The starting design is a 76-residue minibinder that rests two helices and a tail against its target, an MD-2-related lipid-recognition domain-containing protein from a viral metagenome.

Target sequence: MIPALFFLFITSCYAYPTTVPNHTLSGTTVCSSASALAKNLIVTLSTDTPTKGENVSTIFDFDLDVPITGGTAYYSATLNGFPYSSRAPLCDETLKSGDPCPLLVGHHHQVSTSENTVSGKLVVKITWNDPSGAEILCTQITTKTA

Starting binder sequence: SPLMDELKRKAREYAYDKEKAKAFKKELEDMLKELRKQAKDNPDDEELQALIKLVEQIISFLTMALPGGRGPFSHN

The binder's first and third helices gather around the target's F82 and Y84, and the third also reaches L79 and V118. In the looping tail, binder P72 and F73 lie against hydrophobic target residues, including V56, L122 and V124. All structures and binding outcomes here come from computation, with nothing measured in the lab. Each trial alters the current lead, the best design so far, and every change is to the binder.

The first trial is F61M, in the third helix, where the phenylalanine lies against the target's L79, F82, P83 and Y84. The variant is predicted to bind far less strongly than the current lead and is set aside. No reliable bound arrangement emerges, so there are no new contacts to read. Methionine is hydrophobic too, but this site probably needs the broad, rigid face of a ring.

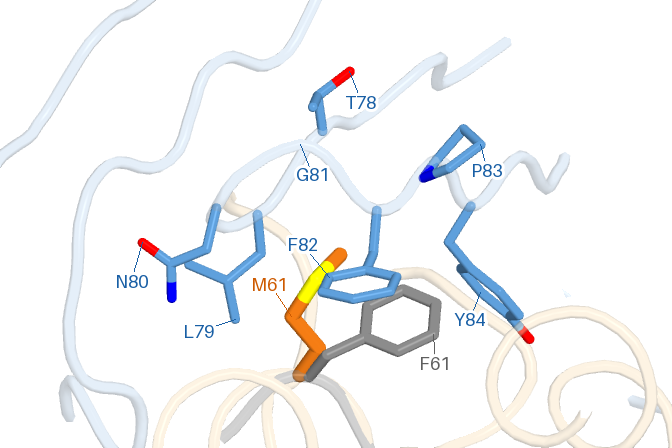
F61M laid onto the earlier design's pose near target L79, F82, P83 and Y84, with the old side chain gray, the new one orange and target residues blue. The close-ups each come from a single predicted structure, whose polar contacts are dashed; the description keeps to bonds found in a majority of the models.

Next comes R12Q+L54F. Binder R12, in the first helix, and L54, in the third, both touch target F82. Owing to the pair, the modelled complex weakens, and neither change is kept. Q12 only grazes F82 and P83, while F54 still meets F82 and binder A11 loses touch with it. A shorter side chain at 12 or extra bulk at 54 could disturb the fit, but this trial cannot separate them.

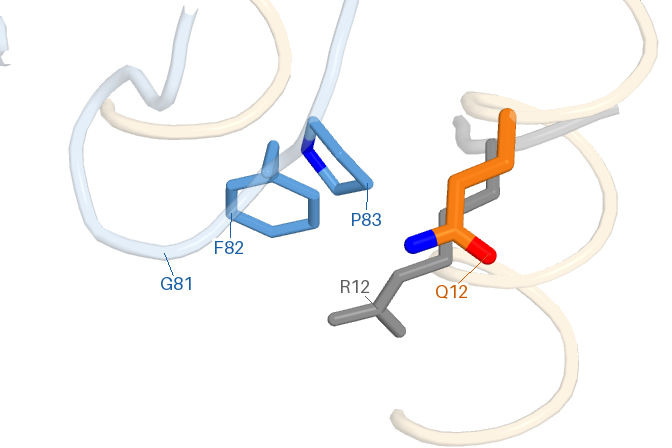
R12Q beside target G81, F82 and P83.

Y16F removes the hydroxyl from a first-helix tyrosine that rests on target Y84 and hydrogen-bonds to the backbone of S85. The change is expected to leave the binder much less able to bind, and it is dropped. The prediction finds no dependable placement on the target. Since the ring remains, the likely cause is the lost hydrogen bond, which may fix the helix against the target's strand.

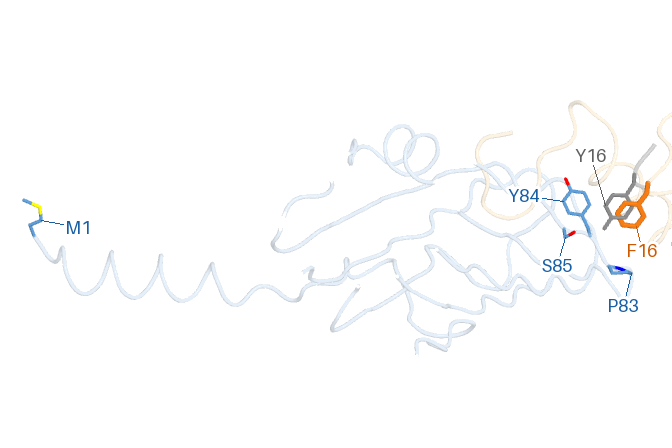
Y16F with target P83, Y84 and S85.

Q57I replaces a third-helix glutamine that sits against target N80. For this binder, the computed association is disfavored relative to the current lead, which stays. I57 contacts target F82 instead, and binder L54 loses its own contact there. The isoleucine seems to compete for a ring that is already well covered, while giving up a polar neighbor that suited glutamine.

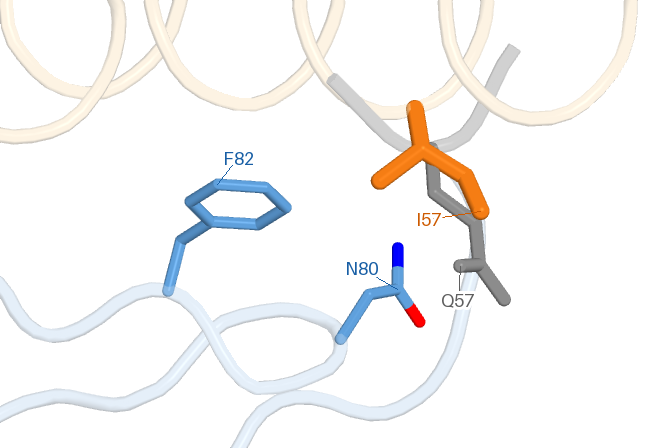
Q57I near target N80 and F82.

In M64F+R70Q, the third-helix methionine starts out against target L79 and V118, and the tail arginine only brushes E115 and T117. The variant is predicted to bind more strongly and becomes the current lead. F64 keeps the methionine's partners and adds target A77, Y84 and L122, while Q70 settles against Y84. Binder P72 trades target L122 for S114, and binder S74 gains Y75. A ring plausibly fills this hydrophobic hollow better, although the gain belongs to the two changes together.

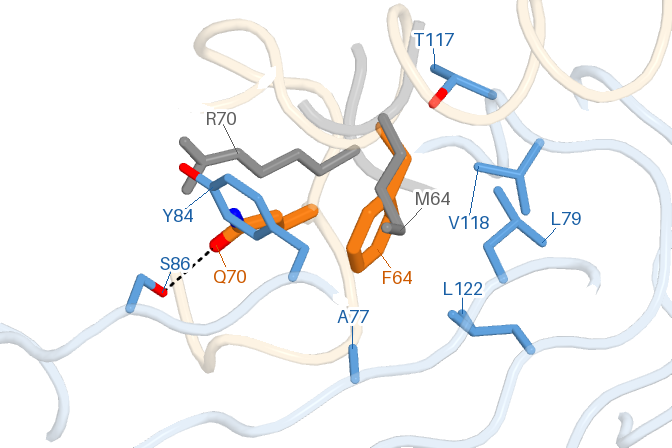
M64F+R70Q among target A77, L79, Y84, T117, V118 and L122.

H75S shortens a tail histidine that, in the current lead, touches target F60, S97, Q110 and S112 and hydrogen-bonds to S97. With this change the modelled complex holds about as well as before, so the histidine stays. S75 hydrogen-bonds to target E93 through both side chain and backbone. This end of the tail apparently can exchange one set of partners for another at little cost.

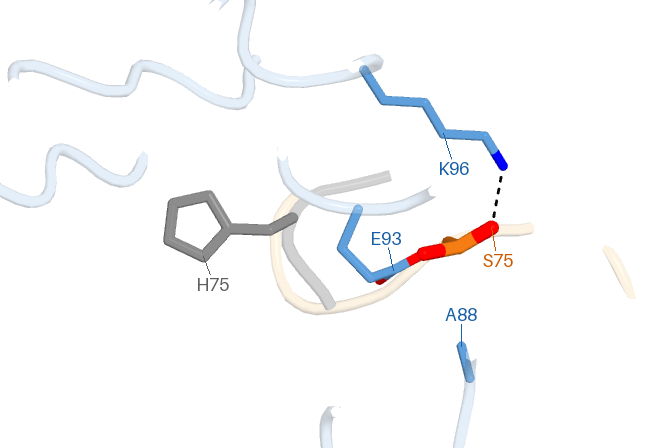
H75S near target E93 and K96, with the old binder laid onto the new pose.

A11L enlarges a first-helix alanine that lies directly against target F82. The variant is expected to be far less able to bind, and it is discarded. It yields no trustworthy bound structure. Alanine's methyl group probably fits the available space closely, leaving no room for leucine.

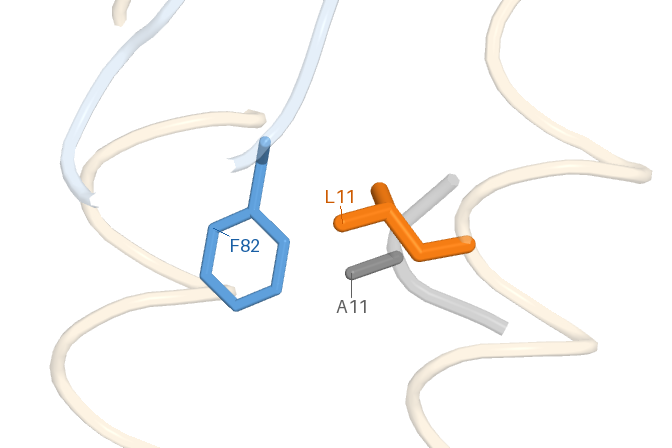
A11L next to target F82.

R12Y puts an aromatic ring in place of the binder arginine, which now lies along target F82 and P83. The predicted association is heavily disfavored, and the current lead stands. Y12 touches the same residues, but the tail rearranges: binder G71 gains a backbone hydrogen bond to target S114 and F73 meets target Y75, while P72 and S74 lose those respective partners. The contacts do not explain so large a drop. Arginine's long, flexible chain or its charge may matter, which would also fit the earlier result with glutamine.

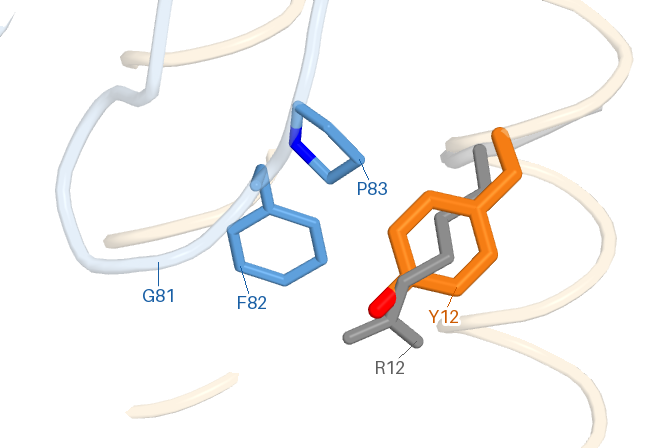
R12Y beside target G81, F82 and P83.

F73Y adds a hydroxyl to the tail phenylalanine, which contacts target L122, V124, I141 and T143. The variant is computed to bind more strongly and takes over as the current lead. Y73 keeps L122 and T143, leaves V124 and I141, and picks up V118. Tyrosine may suit a site where hydrophobic and polar groups meet, with the ring packing and the hydroxyl free to find a partner.

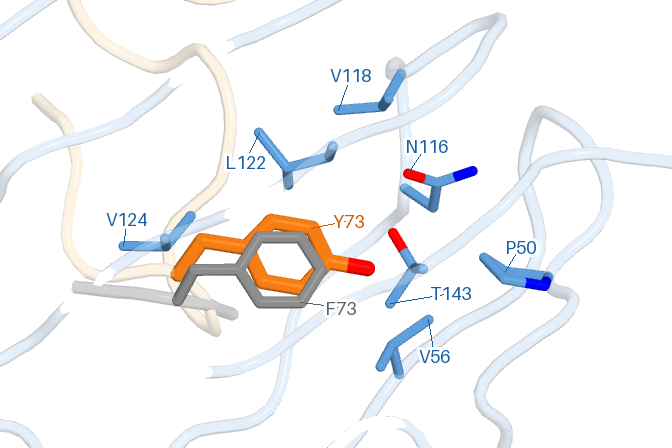
F73Y among target N116, V118, L122, V124 and T143.

P72K changes the neighboring proline, which sits on target V56 and S114 and makes a backbone hydrogen bond to T58. Owing to P72K, the predicted complex weakens sharply, and the proline is retained. K72 lies along target E115 and T117, with a backbone hydrogen bond to S114. Binder S60 loses its packing against target S119, and binder G69 its backbone hydrogen bond to T117. Proline's rigidity probably shapes the loop, and placing a lysine near a glutamate does not make up for it.

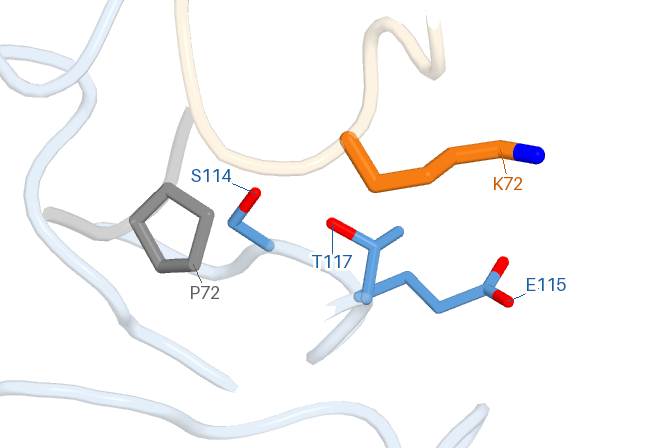
P72K near target S114, E115 and T117, with the old binder laid onto the new pose.

A65V enlarges a third-helix alanine that touches target Y84. The change is expected to leave the binder better able to bind, and it is carried forward in the current lead. V65 has the same partner, so the contacts alone say little. Its additional methyl groups probably cover the tyrosine ring more fully.

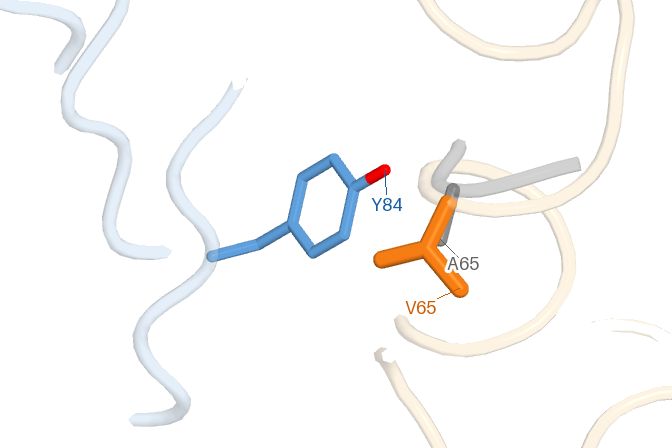
A65V against target Y84.

N76W alters the binder's last residue, which has no lasting contact with the target. The modelled association is disfavored relative to the current lead, and the change is not kept. W76 reaches target Y75, A77, Y84 and V124, but the binder shifts and its Y73 loses target L122. The new hydrophobic contacts appear to come at the expense of a better existing fit.

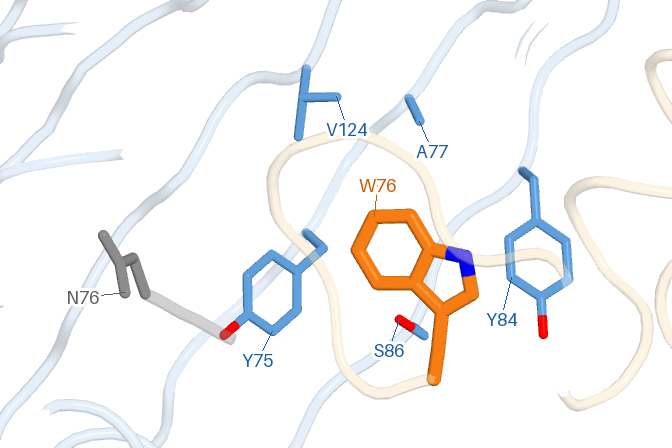
N76W near target Y75, A77, Y84 and V124, with the old binder laid onto the new pose.

A11S adds a hydroxyl to the binder alanine facing target F82. The variant is predicted to bind far less strongly, so alanine stays. S11 still touches F82, but the binder moves and its R12 comes away from that ring. Taken with A11L, this suggests that the position must be both small and nonpolar.

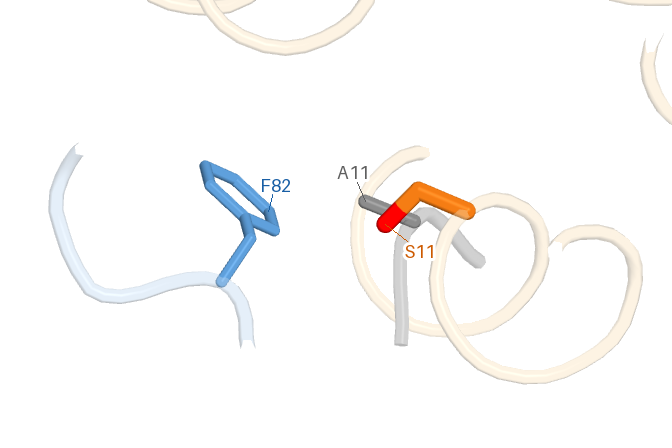
A11S next to target F82.

Y16W+F61N changes both the binder tyrosine that meets target Y84 and S85 and the phenylalanine that spans L79 and F82 through Y84. Owing to the pair, the computed complex weakens greatly, and both are dropped. W16 finds no stable contact, while N61 touches L79 and F82 and hydrogen-bonds to L79, N80 and Y84. The binder shifts: its S60 gains target V118 and its F64 and L66 gain Y84, but K8 and I58 leave F82 and V65 leaves Y84. Either change could be responsible, and the new hydrogen bonds apparently cannot replace the original fit.

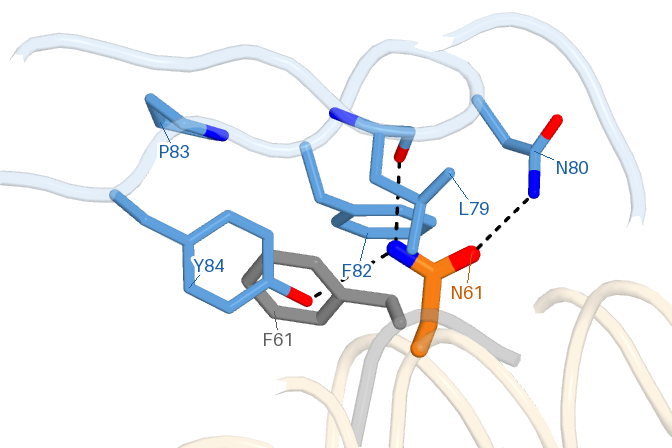
F61N among target L79, N80, F82, P83 and Y84.

F64H swaps in a smaller, polar ring where the binder phenylalanine now contacts target A77, L79, V118 and L122. The variant is expected to be much less able to bind and is set aside. No convincing bound arrangement is found. Since both methionine and phenylalanine sit here, the hollow probably demands hydrophobicity, and histidine's nitrogens would be buried without partners.

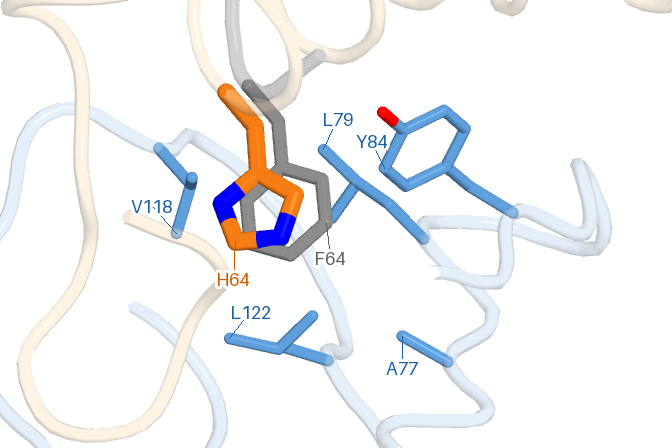
F64H near target A77, L79, Y84, V118 and L122.

I58N+N76L combines a change to a third-helix isoleucine lying on target F82 with one to the binder's unengaged last residue. The predicted association is strongly disfavored, and the current lead remains. N58 still touches F82, L76 only skims target Y75, and binder R12 loses F82. A polar amide against that ring is a plausible cause, but I58N is not tested alone, and the other large hydrophobic residue tried at 76 also fares worse.

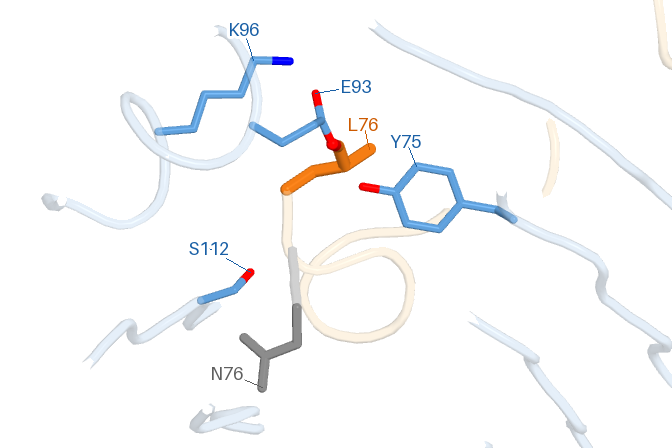
N76L near target Y75, E93, K96 and S112, with the old binder laid onto the new pose.

The best design overall carries M64F+R70Q+F73Y+A65V. It is predicted to bind far better than the starting design, with a confidently modelled interface in which binder Y73 also hydrogen-bonds to target N116.

Final binder sequence: SPLMDELKRKAREYAYDKEKAKAFKKELEDMLKELRKQAKDNPDDEELQALIKLVEQIISFLTFVLPGGQGPYSHN

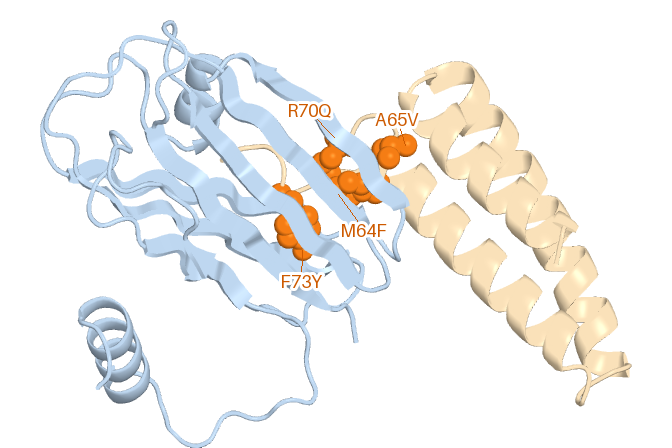
The whole final complex, with the target pale blue, the binder pale orange and the side chains that differ from the start as orange spheres.

For this target, the predictions favor a close, largely nonpolar enclosure of F82 and Y84. Around target F82, that means a small alanine at binder position 11, arginine at 12 and phenylalanine at 61, with L54 and I58 completing the wall and Q57 facing target N80. Target Y84 is best served by valine at 65 and tyrosine at 16, whose hydroxyl can reach the S85 backbone. The hollow formed by target A77, L79, V118 and L122 suits a large hydrophobic residue at 64, with phenylalanine favored in the company of Q70. In the tail, the predictions prefer proline at 72 and tyrosine at 73, while 75 accepts histidine or serine.

They argue against bulk or polarity at 11, a polar ring at 64, replacing Y16, F61 or P72, and large hydrophobic residues at 76. Extra contacts appear to help only when the binder keeps its existing fit around the target's F82 and Y84 and along the tail.